# Reading a nanobody interface, swap by swap

The target is a transcriptional regulator from Alphaproteobacteria, possibly a single domain of it: MLSGIQIKMARSALDWSLKDLADACGLSEKTIRRLESERMIQSTTVKTLTLVKSTLEAAGIEFLGTPDDRPGIRIGRPSSKCE

The starting binder is a 126-residue nanobody (VHH): QVQLQESGGGLVMTGGSLRLSCAVSGRLSSGGAVAWFRQAPGKEREFVSGMRLINGETYSADSVKDRFTISRDKTKNTVYLQMNSLKPEDTAVYYCAAARKFFLPTYRTPSAYDYWGQGTQVTVSS

Co-folded model of the target and the binder:
């Protein structure tokens, strides 16, 4: 479960524009902007939010807390195994 | 627009050391990465070492992890590869590469990198 502020925190930490995140997810900028404005996930957006969340996690973002309890992010260390 | 130019390659004896430099022209995204790849004759380009720009975390291929170190001097906008304990199998053309977006699953894959230098030859003699 995520809040829009956590998505915005992650995108800002990565120095990504709305277009950068949209392109990475295969979504529109309008969709990203809408998600960033939501305080809590609606069930009708679960697929889209999962895609955005997984994209940001692949970029090395760890999501912390919940929308109602210390929502945040952490920038984790990538795996040390490099082949 | 980012441009990369490698230097510092050459001939070195087995067990020797060499430091490669990559001059970066332009701005690198903090959500991106820089990396070194190498290509030996008849082989595909392979990942050597990389740095995630947001926090400076580094990662290296297992074959070089105890011998090669990637670093960056932000004031000179330059990326380095320090190569120690060189072996004949390290002989290759070394490429500097940069990506605007870093992703954990794909950072070892050449196709994930947007900008490439021309390469510098490293030859390790026995």
């Amino acid at each position: 479960m995520l809040s829009g502020i956590q998505i915005k925190m992650a995108r800002s930490a990565l120095d990504w524009s709305l277009k950068d995140l949209a392109d990475a997810c295969g979504l529109s900028e309008k969709t990203i902007r809408r998600l960033e404005s939501e305080r809590m996930i609606q069930s009708t957006t679960v697929k889209t939010l999962t895609l955005v969340k997984s994209t940001l996690e692949a970029a090395g973002i760890e999501f912390l807390g919940t929308p109602d309890d210390r929502p945040g992010i952490r920038i984790g260390r990538p795996s040390s195994k490099c082949e | 627009q980012v441009q990369l130019q490698e230097s510092g390659g050459g001939l070195v004896m087995t067990g020797g050391s060499l430091r490669l430099s990559c001059a970066v022209s332009g701005r690198l995204s903090s959500g991106g990465a820089v990396a070194w790849f190498r290509q030996a004759p008849g082989k595909e380009r392979e990942f050597v070492s990389g740095m995630r720009l947001i926090n400076g975390e580094t990662y290296s291929a297992d074959s070089v992890k105890d011998r090669f170190t990637i670093s960056r001097d932000k004031t000179k906008n330059t990326v380095y590869l320090q190569m120690n304990s060189l072996k004949p199998e390290d002989t290759a053309v070394y490429y500097c590469a940069a990506a605007r977006k870093f992703f954990l699953p794909t950072y070892r894959t050449p196709s994930a990198y947007d900008y490439w230098g021309q390469g510098t030859q490293v030859t390790v003699s026995s």

On one side of the target site, helical Ala13 and Leu14 lead through a loop at Asp15 and Trp16 into a helix carrying Asp20 and Ala24. The other side comprises helical Ala58 and Ala59, the adjoining Gly60, Ile75 on a strand, and the loop from Gly76 to Ser80. Numbering runs sequentially along each chain and follows no antibody scheme.

All structures and outcomes here are computed predictions, and none has been measured. Each mutant is compared with the parent sequence, meaning the best design up to that point.

## CDR2 and CDR1 against the target backbone

R52L replaces the binder's Arg52 in CDR2, which hydrogen-bonds to the backbone of target Ala59, Gly60 and Gly76 and rests against Gly60. In terms of predicted binding, the swap is a large step backward from the parent sequence. The mutant cannot be placed on the target with confidence. Arginine can reach several backbone carbonyls at once, whereas leucine's side chain donates no hydrogen bonds, which is probably part of the cost.

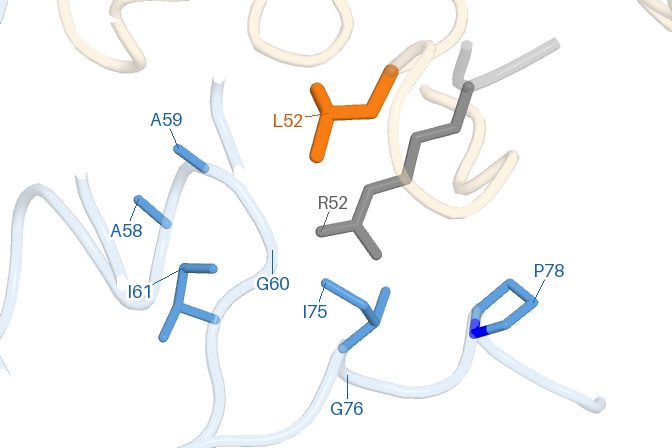
R52L near target Ala59, Gly60 and Gly76, with the old side chain in gray, the new one in orange and target residues in blue. Each close-up shows one of several predicted models, with close polar atoms joined by dashes; the text goes by what most predictions agree on, which may be fewer bonds.

S30F puts phenylalanine in CDR1, where the binder's Ser30 only grazes target Ala13, Leu14 and Asp15. This variant is predicted to be a much weaker binder than the parent sequence. No dependable binding geometry emerges. Light contact need not mean spare room, and the ring may crowd the target or distort its own loop.

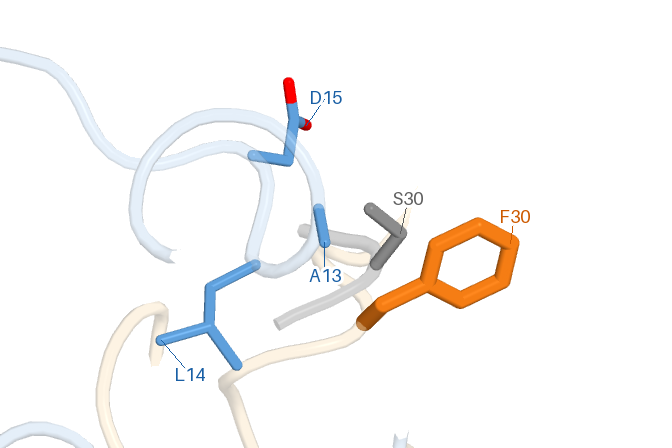
S30F beside target Ala13, Leu14 and Asp15.

E57D shortens the binder's Glu57 in CDR2, which lies against target Arg77 and forms a salt bridge with it. Swapping in aspartate is expected to leave the nanobody a far weaker binder. The salt bridge survives, but the packing against Arg77 goes. Glutamate's extra methylene may let the charges meet more comfortably, although this small change in contacts hardly explains so large a drop.

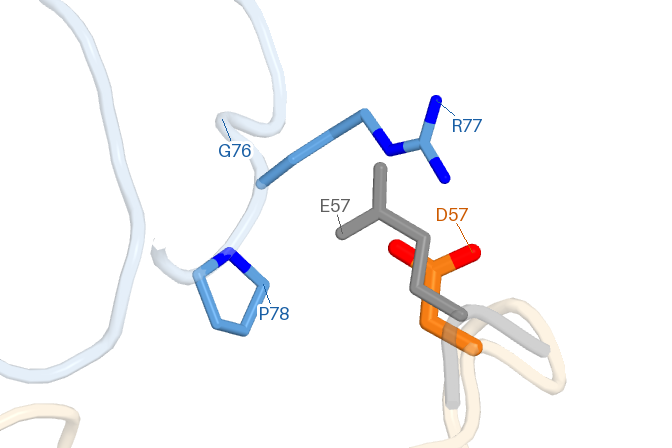
E57D with target Gly76, Arg77 and Pro78.

## The nonpolar surfaces at Leu14 and Trp16

I54E introduces an acid at the binder's Ile54, a CDR2 residue nestled against target Ala13, Leu14 and Ile75. For computed binding, this is a major setback relative to the parent sequence. The mutant's placement is uncertain. The likely trouble is that a carboxylate must shed water to sit here, and these nonpolar side chains offer nothing in return.

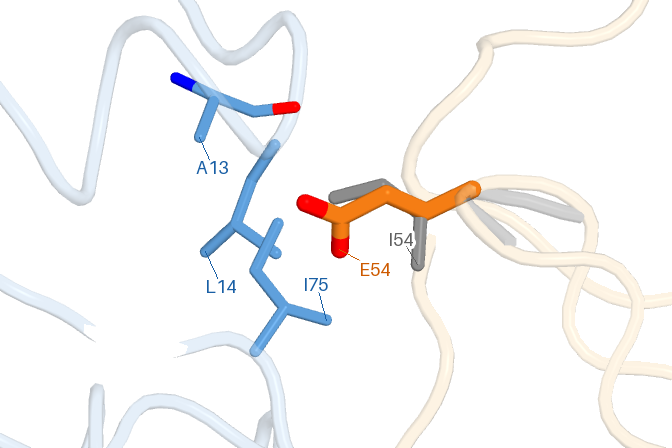
I54E, laid onto the parent's pose, near target Ala13, Leu14 and Ile75.

K101N changes the binder's Lys101 in CDR3, which lies along target Trp16 and Asp20 and hydrogen-bonds to the Asp20 backbone. The K101N variant is modelled as binding much more weakly than the parent sequence. There is no reliable complex to inspect. Asparagine lacks both the long hydrocarbon stem that suits a tryptophan ring and the positive charge that suits an acidic neighbor, and either loss could matter.

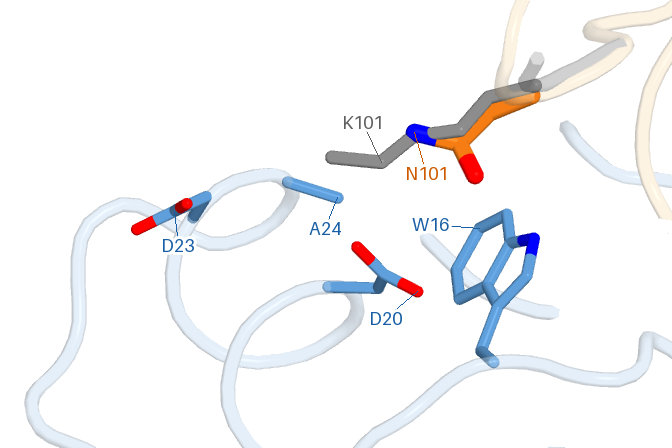
K101N among target Trp16, Asp20, Asp23 and Ala24.

I54V trims one carbon from the binder's Ile54, where it meets target Ala13, Leu14 and Ile75. Valine is predicted to leave the nanobody a weaker binder. Val54 reaches only Ile75. Nearby, binder Arg52 loses its hydrogen bond to target Gly76, binder Glu57 its salt bridge with Arg77, and binder Tyr59 its contact with Pro78. This suggests that filling the patch helps seat the rest of CDR2.

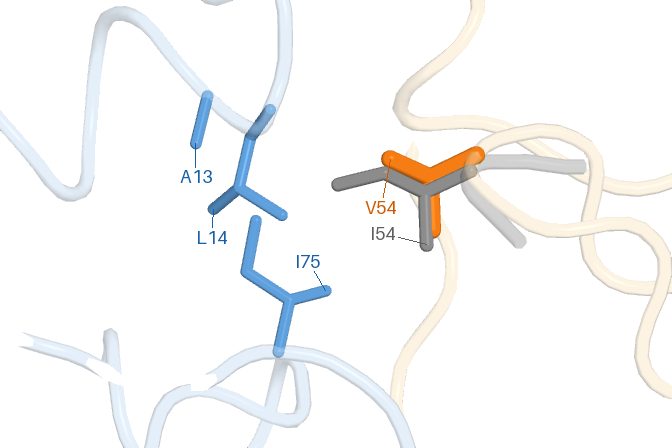
I54V facing target Ala13, Leu14 and Ile75.

## CDR3 and the target's C-terminal stretch

R108E reverses the charge of the binder's Arg108, a CDR3 residue with no persistent target contact. In predicted binding, the swap falls far behind the parent sequence. It yields no trustworthy pose, and direct contacts do not explain the loss. An effect on CDR3 shape or overall charge is possible.

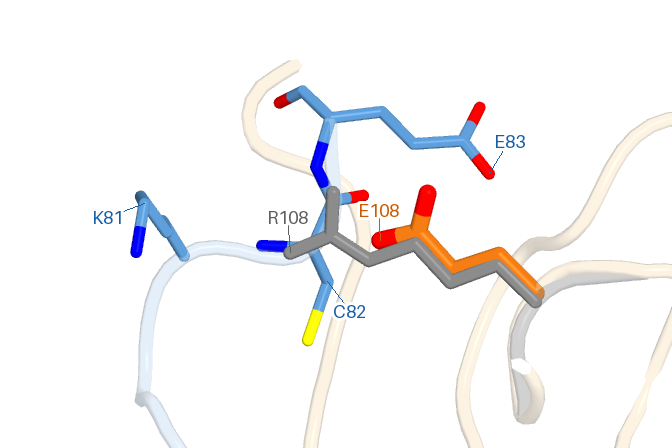
R108E, superimposed on the parent's pose, with target Lys81, Cys82 and Glu83.

F102Y adds a hydroxyl to the binder's Phe102, whose ring sits against target Pro78. The tyrosine variant is computed to be a far weaker binder than the parent sequence. Its position on the target is unresolved. Both rings can stack on proline, so the hydroxyl presumably lacks either space or a hydrogen-bonding partner.

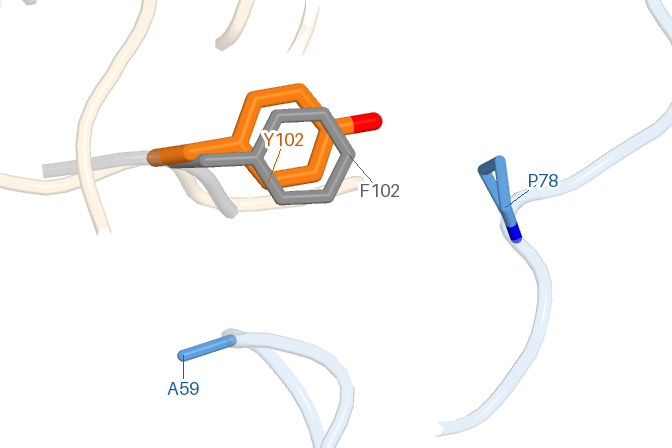
F102Y next to target Ala59 and Pro78.

## CDR2 around Ile75 and Gly60

I54T places threonine where the binder's Ile54 covers target Ala13, Leu14 and Ile75. The swap is expected to leave binding much weaker. No convincing docked arrangement results. Threonine is roughly valine's size and fares worse, which suggests that polarity adds a penalty beyond that of a shorter side chain.

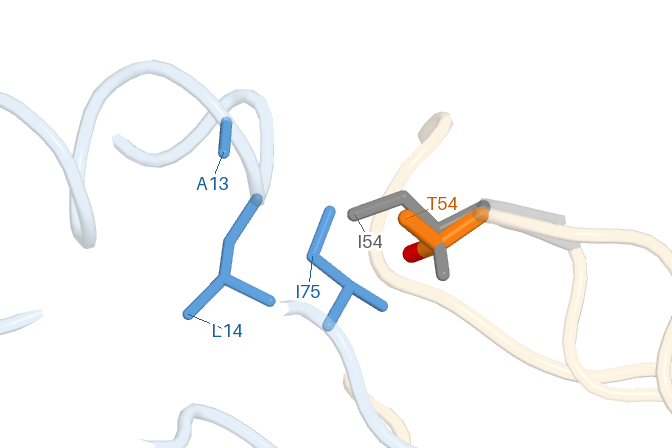
I54T, overlaid on the parent's pose, beside target Ala13, Leu14 and Ile75.

R52S removes most of the binder's Arg52, the side chain that bonds to the backbone of target Ala59, Gly60 and Gly76. In terms of modelled binding, it is a step backward from the parent sequence. Ser52 merely brushes target Pro78. Binder Ser30 gains a hydrogen bond to the target Ala13 backbone, binder Phe103 trades target Ala59 for Thr55, and binder Tyr59 leaves Pro78. Like leucine, serine cannot reproduce arginine's bonds, but its small size may allow a shift that partly compensates.

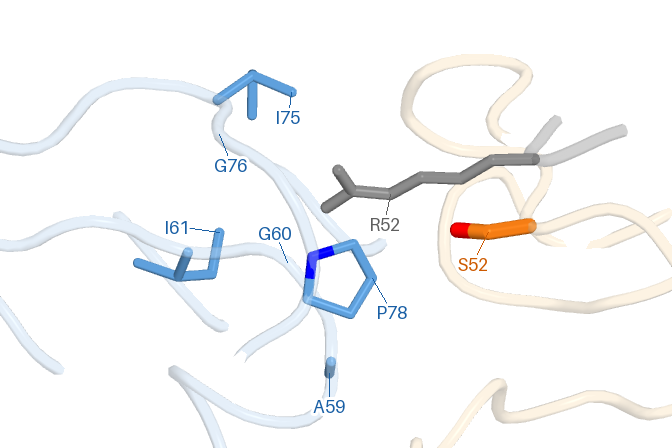
R52S with target Ala59, Gly60, Gly76 and Pro78.

## The turn from Ala13 to Trp16

G31N adds a side chain to the binder's Gly31 in CDR1, whose backbone hydrogen-bonds to that of target Leu14. This variant is predicted to bind far more weakly than the parent sequence. It settles into no clear pose. Backbone pairing brings the chains close, and asparagine may not fit or may disfavor a bend that glycine makes easily.

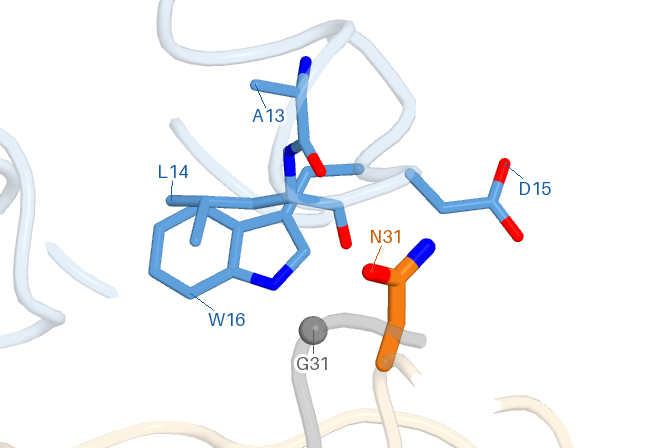
G31N along target Ala13, Leu14, Asp15 and Trp16.

S29I puts a larger, nonpolar residue at the binder's Ser29, which only skims target Leu14, Asp15 and Trp16. Swapping in isoleucine is predicted to make the nanobody a stronger binder. Ile29 rests against Asp15, while binder Glu57 stops packing against target Arg77. Even an aspartate has carbon and backbone surface to cover, and isoleucine probably covers it better than serine; its branching may also steady CDR1. S29I is carried forward into the parent sequence.

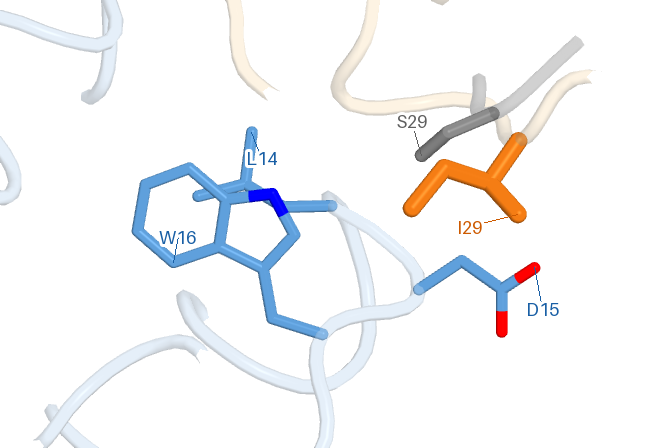
S29I beside target Leu14, Asp15 and Trp16.

I54P, made on this new parent, substitutes proline for the binder's Ile54 and its contacts with target Ala13, Leu14 and Ile75. For predicted binding, it is a large step down. The mutant has no well-defined placement. Nonpolar character alone appears insufficient, since proline has little reach and also constrains the CDR2 backbone.

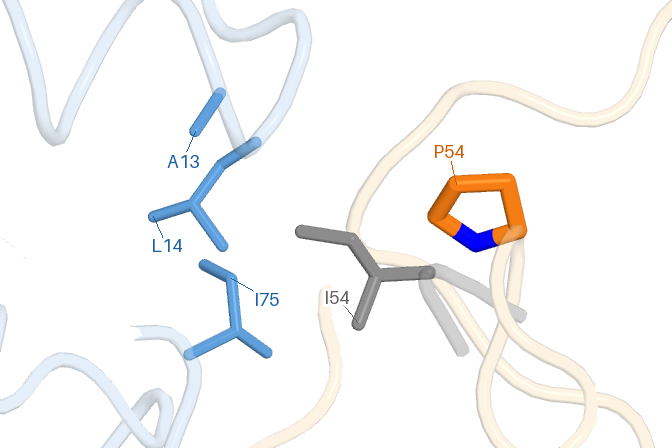
I54P, laid onto the parent's pose, with target Ala13, Leu14 and Ile75.

G31H puts an imidazole ring at the binder's Gly31, the backbone partner of target Leu14. The histidine variant is modelled as a much weaker binder than the parent sequence. As with asparagine, no credible complex appears. Together, the two suggest a need for glycine's size or flexibility, though neither tests a very small side chain.

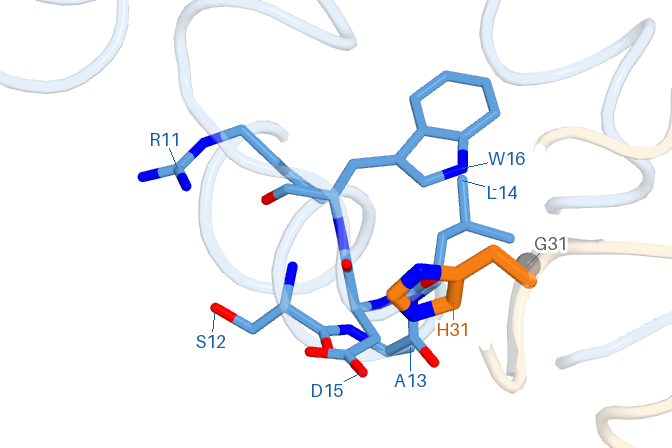
G31H, superimposed on the parent's pose, along the target stretch from Arg11 to Trp16.

## CDR3 on Ala58 and Ala59

F103L exchanges the ring of the binder's Phe103, which in this parent touches target Trp16, Ala58 and Ala59, for a smaller aliphatic group. Leucine is expected to leave the nanobody a stronger binder. Leu103 keeps both alanines and gives up Trp16. Binder Arg52 and Phe102 gain packing against target Pro78, and the backbone of binder Arg100 gains a hydrogen bond to target Trp16. Meanwhile, binder Ile54 and Leu104 lose their packing against target Leu14 and Ala58, respectively.

A plausible reading is that the smaller side chain still covers the alanines while letting neighboring residues settle more favorably. F103L joins S29I in the parent sequence.

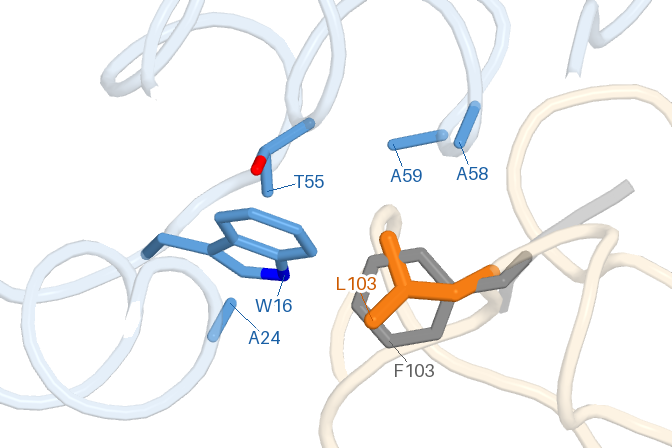
F103L among target Trp16, Ala24, Thr55, Ala58 and Ala59.

## The acidic edge at Asp15 and Asp20

I29Q places a polar amide where the binder's Ile29 leans on target Asp15. In terms of computed binding, this is a long step backward from the parent sequence. Gln29 still lies against Asp15 and adds hydrogen bonds to its backbone and to target Asp20, while binder Arg100 loses its backbone bond to target Trp16. The new bonds may do little more than replace bonds to water, too little to pay for fixing a flexible side chain and disturbing CDR3.

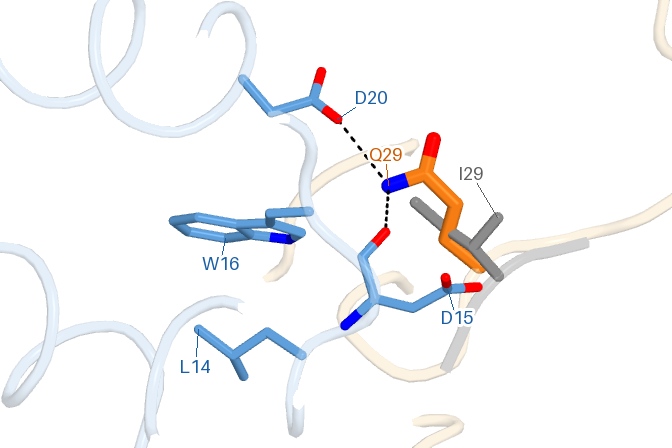
I29Q near target Leu14, Asp15, Trp16 and Asp20.

K101V shortens the binder's Lys101, which now stretches across target Trp16, Asp20 and Ala24. The valine variant is predicted to be a weaker binder than the parent sequence. Val101 holds on to Trp16 alone. Keeping that nonpolar contact may be why the loss is milder than with asparagine, although the parents differ. Both results point to a role for lysine's reach and perhaps its charge.

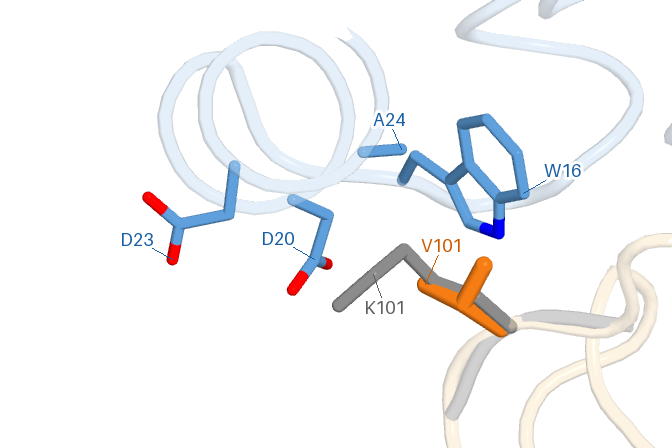
K101V facing target Trp16, Asp20, Asp23 and Ala24.

I29S restores serine in place of the binder's Ile29, the residue covering target Asp15, with Leu103 retained. Swapping serine back in is expected to leave the nanobody a far weaker binder. Ser29 hydrogen-bonds to the target Leu14 backbone, binder Ser30 comes to rest on Leu14, and binder Lys101 gains a salt bridge with target Asp20. Across the interface, binder Arg52 exchanges its bonds to the backbone of target Gly60 and Gly76 for one to Ala58, and binder Phe102 loses target Pro78. Ile29 therefore seems to influence how the whole nanobody sits.

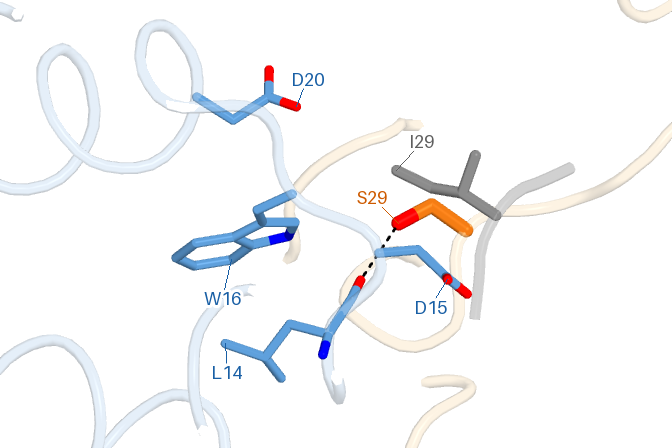
I29S with target Leu14, Asp15, Trp16 and Asp20.

## The interface as a whole

The best design overall is S29I/F103L: QVQLQESGGGLVMTGGSLRLSCAVSGRLISGGAVAWFRQAPGKEREFVSGMRLINGETYSADSVKDRFTISRDKTKNTVYLQMNSLKPEDTAVYYCAAARKFLLPTYRTPSAYDYWGQGTQVTVSS

It is predicted to bind far better than the starting nanobody, with moderate confidence in the modelled interface.

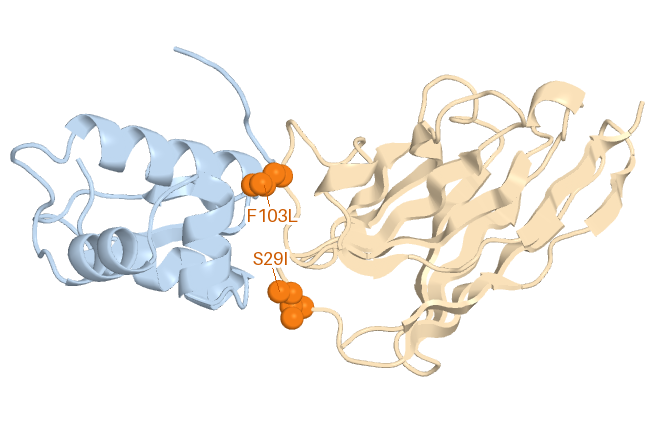
The whole final complex, with the target in pale blue, the binder in pale orange and the S29I/F103L side chains as orange spheres.

In CDR1, the predictions favor isoleucine at binder position 29 against target Asp15, a small residue at 30, and glycine at 31 for backbone pairing with target Leu14. In CDR2, they favor Arg52 bonding to the target backbone at Ala59, Gly60 and Gly76, a full-sized nonpolar Ile54 against target Ile75, and the reach of Glu57 toward target Arg77.

In CDR3, they favor a long Lys101 across target Trp16, Asp20 and Ala24, phenylalanine at 102 against target Pro78, and leucine at 103 over target Ala58 and Ala59. Binder Arg108 is best kept despite its lack of steady contact. The final model also has salt bridges from binder Arg27 and Arg100 to target Asp15 and Asp20, and a backbone bond from binder Leu104 to target Ala58, though no mutant changes those positions.

The predictions argue against bulk at binder positions 30 and 31, polarity or proline at 54, a hydroxyl on the ring at 102, an acid at 108, and shorter side chains at 52, 54, 57 or 101. At position 29, they favor nonpolar packing even over polar residues that add hydrogen bonds.